Substitutions in a nanobody directed at a Lactococcus NUMOD-like domain

The target was the DNA endonuclease I-HmuI-like NUMOD-like domain-containing protein from Lactococcus, possibly a single domain of it.

Target sequence: MAWSKESREKQSNRFLNPFKVIDYRGEVIAVYKNSVQAEKDGFQSNAIRQVLNGRAKSHKGFTFERISVDEYLEYIGEE

Starting nanobody, numbered sequentially along the chain: EVQLLESGGGLVQPGGSLRLSCAASGRTFGIVKMAWFRQAPGKERELVSEIKRSGRTNYADSVKGRFTISRDNSKNTLYLQMNSLKPEDTAVYYCNAARRLGDAIFFYWGQGTLVTVSS

The predicted pose of the binder on its target:
């Protein structure tokens, strides 16, 4: 049975662990759905998780902070 | 990417008015929200007002009834009309844009424009 685009998006959304990317100036420059999604932009998902969990101070000069699913959905949901 | 350029700041007496502008250029498709933030000396940057692509607006309580955010889509320009200015409105005002690319959001900041309210 072929997976629809909508079914794949629904399955992907069950892995929401969203976070902010914060640059050296302390400014938020991006929000990602999860750390795996950030790999397309050159981040390493394991390294992001180590910063988020307090096991590392930074990754590629950035820090990261988790956000709630509701906050992430507000960013994505333009009305 | 997206470039934001603020203008319209200056020195004004209490009770006066100013109109800030922010011209957006570059890859402006996908912008879902634009906003004004401000930062007073020794304080954290705070949201002043925002406007979504739908036209929906939001204001900080401290500026409600005095400030009006608006957007001219034909010119890709964001405005902040500031009336009944108070000394506590003194700050550097920053333009901000949120651009959605798929499941990610990217944020862009202008350089800021200084507003000083003083007698």
């Amino acid at each position: 049975m072929a997976w629809s685009k909508e079914s794949r998006e629904k399955q992907s959304n069950r892995f929401l662990n969203p976070f902010k990317v914060i640059d050296y100036r302390g400014e938020v420059i991006a929000v990602y759905k999860n750390s795996v999604q950030a790999e397309k932009d050159g981040f390493q998902s394991n390294a992001i998780r180590q910063v988020l969990n307090g096991r590392a101070k930074s990754h590629k000069g950035f820090t990261f902070e988790r956000i709630s699913v509701d906050e992430y959905l507000e960013y994505i949901g333009e009305e | 990417e997206v470039q934001l350029l603020e203008s319209g700041g200056g020195l004004v007496q209490p009770g006066g008015s100013l109109r800030l502008s922010c011209a957006a250029s570059g890859r402006t498709f996908g912008i879902v929200k634009m906003a004004w933030f401000r930062q007073a000396p020794g304080k954290e940057r705070e949201l002043v007002s925002e406007i979504k692509r739908s036209g929906r607006t939001n204001y900080a309580d401290s500026v409600k009834g005095r400030f009006t955010i608006s957007r001219d889509n034909s010119k890709n320009t964001l405005y902040l009309q500031m009336n009944s200015l108070k000394p506590e409105d003194t700050a550097v005002y920053y333009c901000n844009a949120a651009r959605r690319l798929g499941d990610a959001i990217f944020f862009y900041w202008g350089q800021g424009t200084l507003v000083t309210v003083s007698s």

All structures and binding effects described here, however plausible, were predicted rather than measured.

(1) With Val32→His/Phe106→Arg/Phe107→Leu introduced, the nanobody was predicted to be a looser partner than the starting design, the first baseline. In CDR1, His32 gained a hydrogen bond to the backbone of target Tyr75. In CDR3, Arg106 traded packing against target Ala30 and Tyr32 for a salt bridge with Asp41. Leu107 kept its backbone hydrogen bond to target Ile29 but lost contact with Ala30 and Val31. The new polar bonds may not have repaid the combined loss of packing.

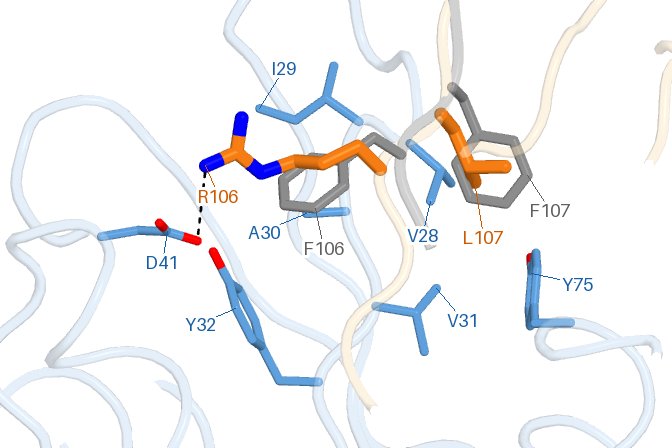
Phe106→Arg and Phe107→Leu beside target Ile29, Ala30, Tyr32 and Asp41, with old side chains in gray, new ones in orange and target residues in blue. Each close-up shows one of several predicted models, with close polar atoms joined by dashes; a bond that most other predictions lack is treated as absent in the text.

(2) For Ser54→Gly/Arg56→Lys/Arg100→Gly, predicted binding deteriorated sharply. Ser54 in CDR2 had hydrogen-bonded to the backbone of target Glu79, while Arg100 in CDR3 had rested against target Ile76 and bonded to its backbone. Neither glycine maintained a contact, and binder position 56 had no persistent partner before or after. The mutant probably suffered from losing its hold on the target's C-terminal end.

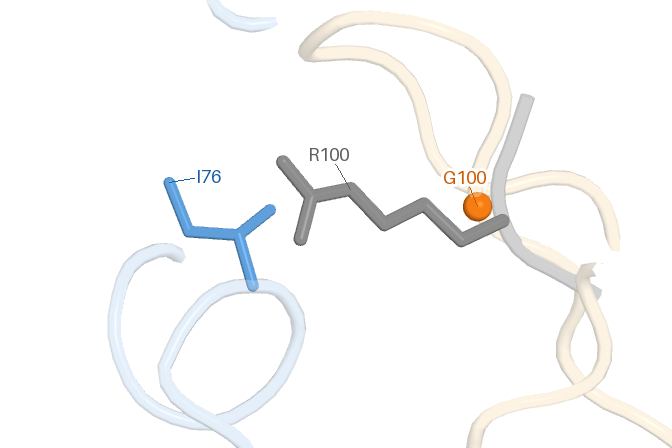
Arg100→Gly beside target Ile76.

(3) Against the baseline, the computed effect of Gly102→Met/Asp103→Leu was strongly negative. Met102 in CDR3 only grazed target Ile76, as glycine had. Leu103 still lay against target Lys33 and kept its backbone hydrogen bond to Tyr72, but could not form the aspartate's salt bridge with Lys33. That lost charge pair was a likely cause, although replacing the flexible glycine might also have strained the loop.

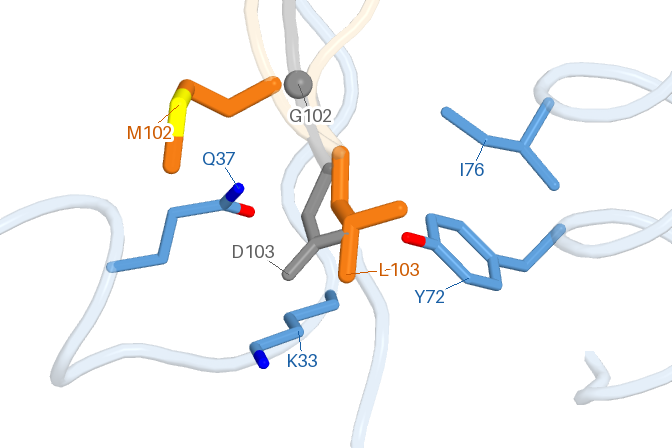
Gly102→Met and Asp103→Leu with target Lys33, Tyr72 and Ile76.

(4) Much weaker binding was computed for Asp103→Glu/Phe106→Ser/Phe107→Tyr, and the mutant could not be placed reliably on the target. Glutamate preserved the charge facing target Lys33 but lengthened the side chain. Serine removed the ring that had covered target Ala30 and Tyr32, and tyrosine added a hydroxyl at a largely nonpolar site around target Val28, Val31 and Tyr75. Any of these could have contributed.

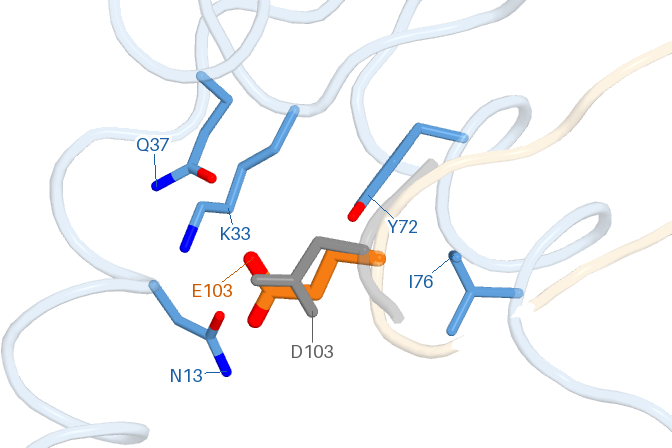
Asp103→Glu, overlaid on the baseline pose, with target Lys33, Gln37 and Tyr72.

(5) Introducing Ala104→Thr/Ile105→Val gave a tighter predicted partner, which became the baseline. In CDR3, Thr104 lay against target Tyr32, as alanine had. Val105 retained both the backbone hydrogen bond with target Val31 and the packing against Tyr75 and Ile76. These unchanged contacts did not explain the gain, though threonine, like valine, is β-branched and may have favored an extended backbone alongside the target's strand.

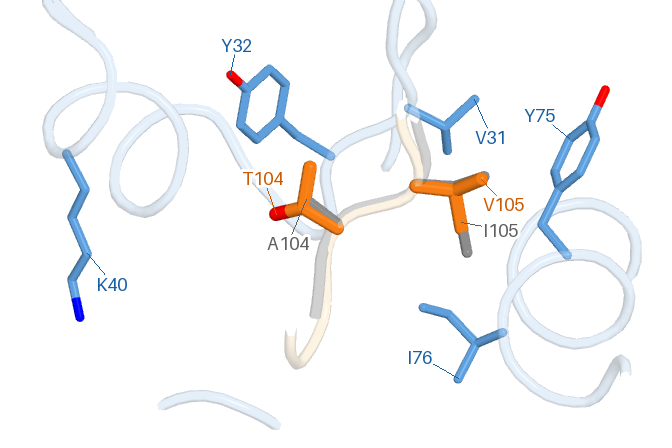
Ala104→Thr and Ile105→Val with target Val31, Tyr32, Tyr75 and Ile76.

(6) With Arg100→Lys/Asp103→Glu/Phe106→Leu, predicted binding fell far below the new baseline, and no dependable pose emerged. In the baseline, Arg100 engaged target Ile76 and formed a salt bridge with Glu79, while Phe106 lay against target Ala30 and Asp41. Both charges were conserved in the mutant, so altered side-chain reach or the missing ring may have mattered. Like mutant 4, it paired Glu103 with a nonaromatic residue at 106, leaving their effects entangled.

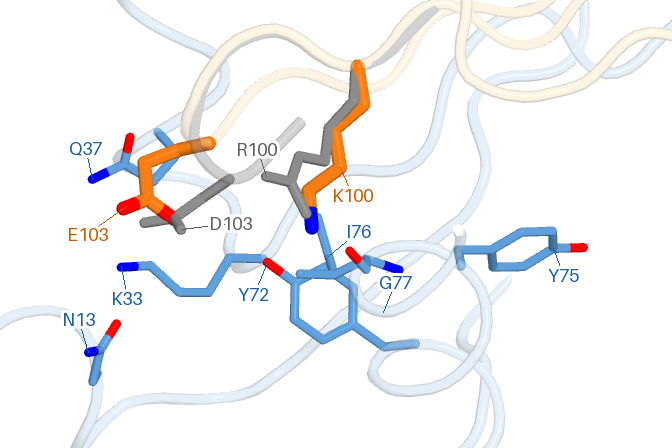
Arg100→Lys and Asp103→Glu, overlaid on the baseline pose, with target Lys33, Tyr72 and Ile76.

(7) The computed outcome of Lys33→Leu/Asp103→Met/Phe106→Met was strongly unfavorable, with the binding mode left uncertain. The binder's own Lys33, in CDR1, had formed a salt bridge with target Glu78, and binder Asp103 had formed another with target Lys33. Neutral side chains could sustain neither. Removing this charge complementarity, together with the ring at binder position 106, plausibly accounted for the decline.

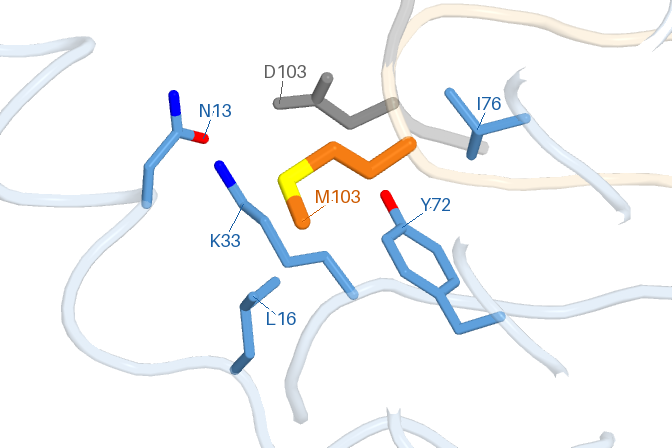
Asp103→Met, overlaid on the baseline pose, with target Lys33, Tyr72 and Ile76.

(8) For Thr104→Ala/Phe107→Pro, the calculation gave far weaker binding and no trustworthy arrangement of the complex. Alanine merely restored the starting residue beside target Tyr32, making proline the stronger suspect. Phe107 had covered target Val28 through Val31 and Tyr75, and had paired its backbone with Ile29. Proline offers less surface and lacks an amide hydrogen, so it suits such strand pairing poorly.

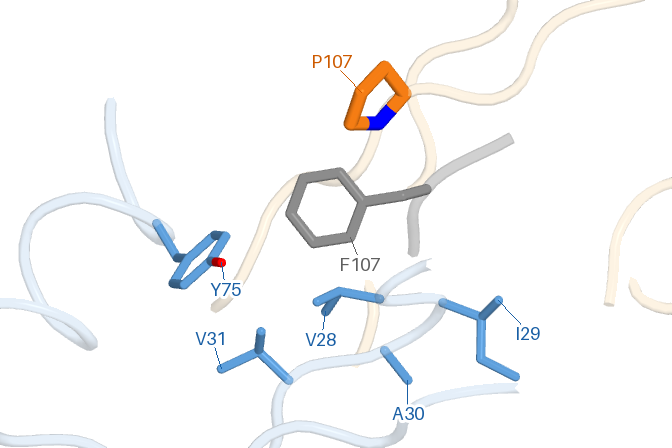
Phe107→Pro with target Val28, Ile29, Ala30, Val31 and Tyr75.

(9) Once Val32→Ile/Phe106→Tyr/Phe107→Leu was introduced, the nanobody was expected to bind more tightly, and this mutant became the baseline. Ile32 reached target Ile76, where valine had only brushed Glu78 and Glu79. Tyr106 gave up contact with target Ala30 but hydrogen-bonded to Asp41, and Leu107 kept target Val28 and Ile29, including the backbone bond. Binder Thr104 also gained a hydrogen bond to target Lys40, while binder Lys33 lost its salt bridge with Glu78. Mutant 1 had also carried Leu107, so the different outcome probably reflected positions 32 and 106 or the intervening substitutions at 104 and 105.

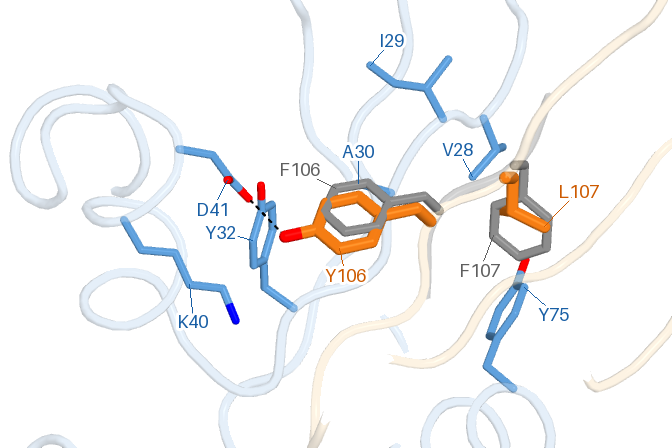
Phe106→Tyr and Phe107→Leu with target Val28, Ile29, Lys40 and Asp41.

(10) For Arg100→Val/Thr104→Val/Leu107→Lys, modelled binding worsened greatly, and the mutant's position on the target was unresolved. Valine could reproduce neither the bonds from Arg100 to target Glu78 and the Ile76 backbone nor the hydrogen bond from Thr104 to target Lys40. Lysine brought a charge to the site beside target Val28 and Ile29. All three substitutions appeared to mismatch the local polarity.

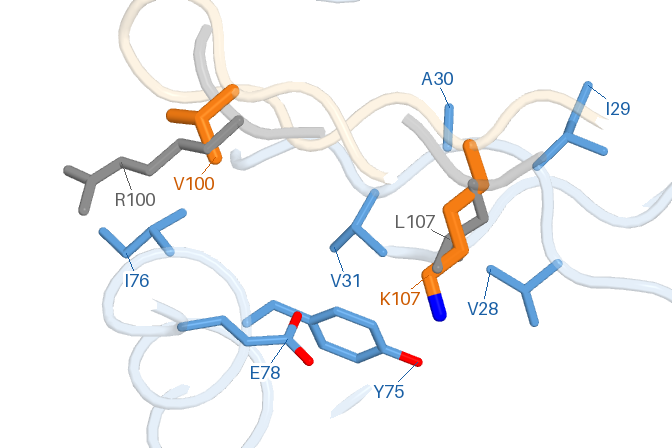
Arg100→Val and Leu107→Lys with target Val28, Ile29, Ile76 and Glu78.

(11) Compared with the baseline, Arg56→Ile/Ala98→Asn/Arg100→Lys was computed to be highly detrimental. The binder shifted on the target. Lys100 only skimmed target Asp41, whereas arginine had held Ile76 and Glu78. Ile56 lost a marginal contact with target Glu79, and Asn98 in CDR3, like alanine, had no lasting partner. Binder Ile32 and Thr104 also lost their packing against target Ile76 and Lys40, respectively. The contacts did not reveal which substitution caused the shift.

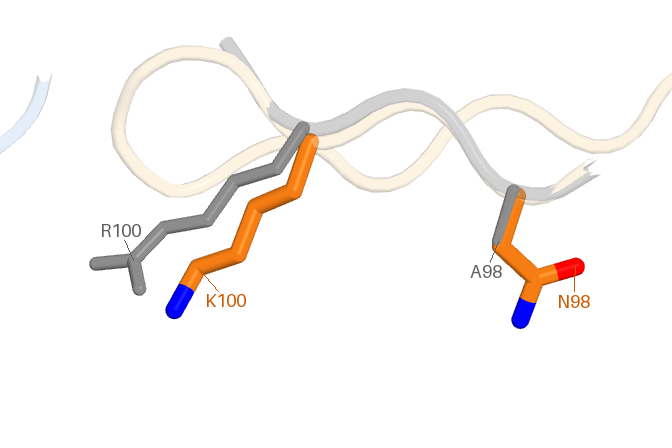
Ala98→Asn and Arg100→Lys, with the old binder overlaid on the new pose and no target residue near enough to be drawn.

(12) Considerably weaker binding was predicted for Arg56→Tyr/Tyr106→Val/Leu107→Ile, with no convincing pose. Val106 lacked the reach and hydroxyl with which tyrosine had engaged target Asp41. Ile107 remained nonpolar but changed the shape presented to target Val28 and Ile29. As in mutant 11, the loss of binder Arg56 removed a positive charge near the target's acidic tail, which may have mattered despite its slight direct contact.

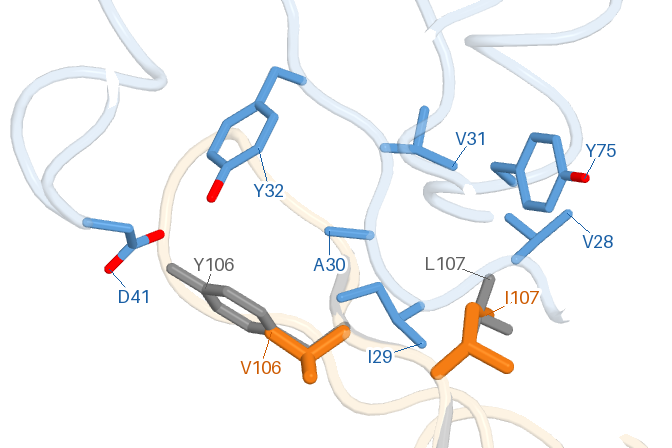
Tyr106→Val and Leu107→Ile, overlaid on the baseline pose, with target Val28, Ile29 and Asp41.

(13) With Ile32→Trp/Asp103→Leu/Leu107→Val in place, the nanobody was modelled as a much looser partner whose orientation was unclear. Leu103 again removed the charge opposite target Lys33, as in mutant 3. Tryptophan may also have been too bulky where Ile32 had met target Ile76, and valine too short to replace Leu107 against target Val28 and Ile29.

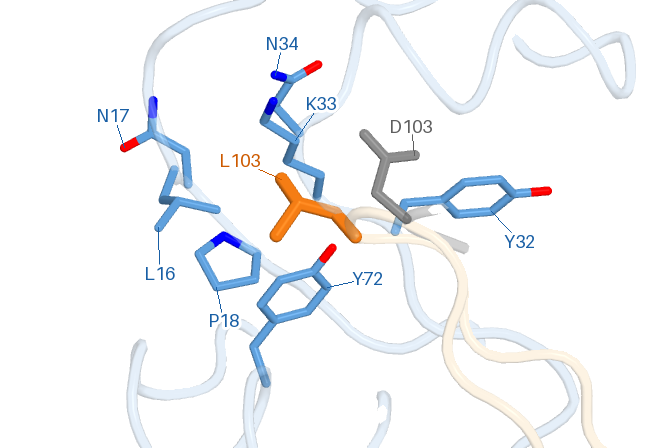
Asp103→Leu, overlaid on the baseline pose, with target Tyr32, Lys33 and Tyr72.

(14) For Ile32→Met/Asp103→Ile, predicted binding dropped steeply, and no reliable complex was obtained. Methionine kept a nonpolar side chain at the position facing target Ile76, whereas isoleucine could not form a salt bridge with target Lys33. The loss of binder Asp103 was the likelier cause, consistent with the earlier mutants lacking it, although it was never tested alone.

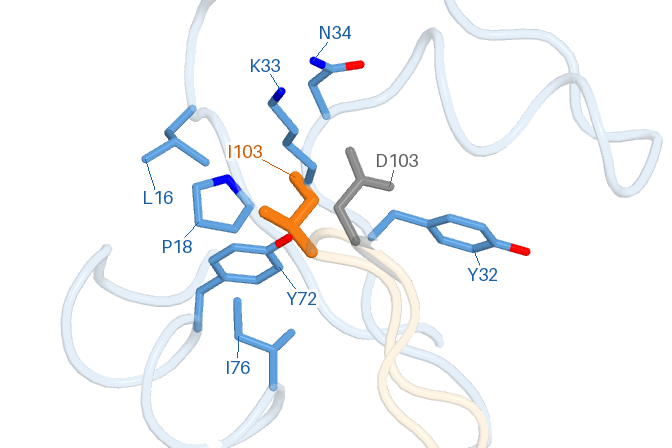
Asp103→Ile, overlaid on the baseline pose, with target Lys33, Tyr72 and Ile76.

(15) The computed effect of Asp103→Glu/Thr104→Leu/Leu107→Asp was severely negative, and the pose remained undetermined. Leu104 lacked the hydroxyl suited to target Lys40, and Asp107 introduced a carboxylate at the nonpolar site on target Val28 and Ile29. Glu103 once more accompanied a large decline, suggesting that charge alone might not suffice opposite target Lys33, but the other substitutions offered ample explanation.

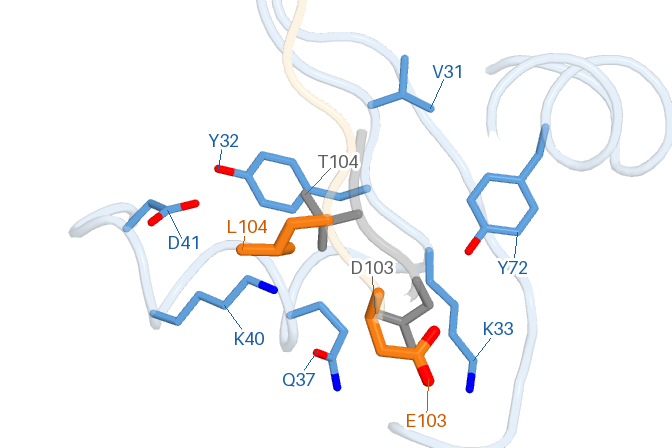
Asp103→Glu and Thr104→Leu, overlaid on the baseline pose, with target Tyr32, Lys33 and Lys40.

(16) Tighter binding was computed for Phe29→Asp/Ala98→Asn/Arg100→Lys, which became the baseline. Binder position 29, in CDR1, had no persistent target contact with either side chain, and Asn98 only brushed target Tyr75. Lys100 preserved the bonds to target Glu78 and the Ile76 backbone, while binder Leu107 gained contact with target Ala30. These modest differences did not clearly explain the improvement. Mutant 11 had shared Asn98 and Lys100, so the contrast pointed to retaining Arg56, introducing Asp29, or both.

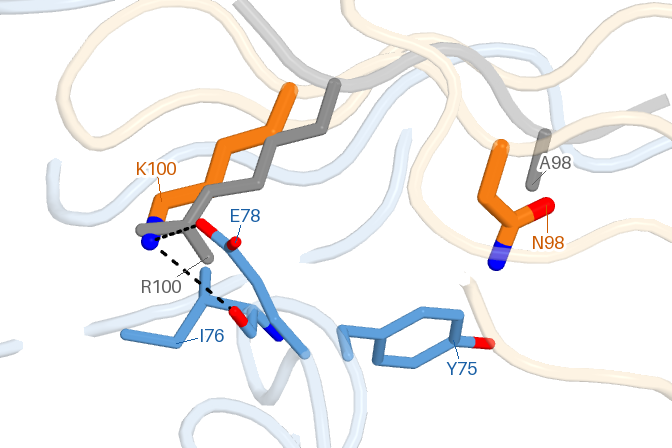
Ala98→Asn and Arg100→Lys with target Tyr75, Ile76 and Glu78.

(17) Introducing Arg53→Pro/Asn98→Arg/Leu107→Arg yielded a far looser predicted partner. Pro53 in CDR2 lost a faint contact with target Glu78, while Arg98 and Arg107 each formed a salt bridge to that residue. However, binder Lys100 lost its own bridge to Glu78, and binder Ile32 lost contact with target Ile76 and Glu78. Arg107 kept the backbone bond to target Ile29 but no longer covered Val28 or Ala30. The arginines appeared to displace an existing charge pair while sacrificing nonpolar packing.

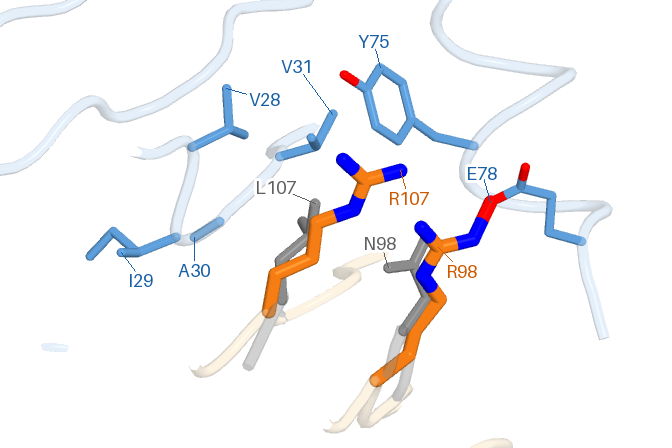
Asn98→Arg and Leu107→Arg with target Val28, Ile29, Ala30, Tyr75 and Glu78.

The best design was mutant 16, which also carried the substitutions of mutants 5 and 9. It was predicted to bind far better than the starting nanobody, through a confidently modelled interface.

Final sequence: EVQLLESGGGLVQPGGSLRLSCAASGRTDGIIKMAWFRQAPGKERELVSEIKRSGRTNYADSVKGRFTISRDNSKNTLYLQMNSLKPEDTAVYYCNANRKLGDTVYLYWGQGTLVTVSS

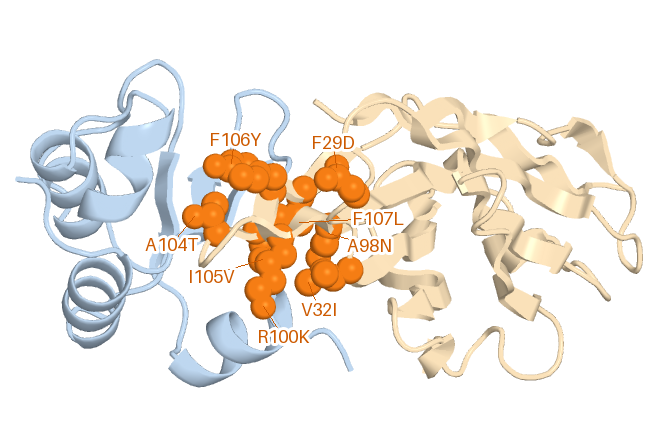
The final complex, with the target in pale blue, the binder in pale orange and side chains differing from the start as orange spheres.

Overall, the predictions favored a CDR3 running along the target's strand, with backbone hydrogen bonds from binder positions 105 and 107 to target Val31 and Ile29. They favored nonpolar side chains at these positions: valine at 105 against target Tyr75 and Ile76, and leucine or phenylalanine at 107 over target Val28 to Ala30. Around this core, the preferred binder residues were Asp103 opposite target Lys33, Thr104 with its hydroxyl toward target Lys40, and an aromatic at 106, notably tyrosine bonded to target Asp41.

At the target's C-terminal end, the predictions favored binder Ile32 against Ile76 and a long basic residue at binder position 100, reaching Glu78 and the Ile76 backbone. In the final model, binder Lys52 paired with target Glu74, binder Arg56 bonded to the Glu79 backbone, and framework Arg45 and Trp109 engaged target Glu27.

Replacing Asp103 or Arg56, removing the ring at 106 or the positive charge at 100, and placing proline or a charge at 107 all accompanied weaker predicted binding, as did new salt bridges gained at the expense of packing. Because every mutant combined substitutions, these preferences remained inferences about individual positions.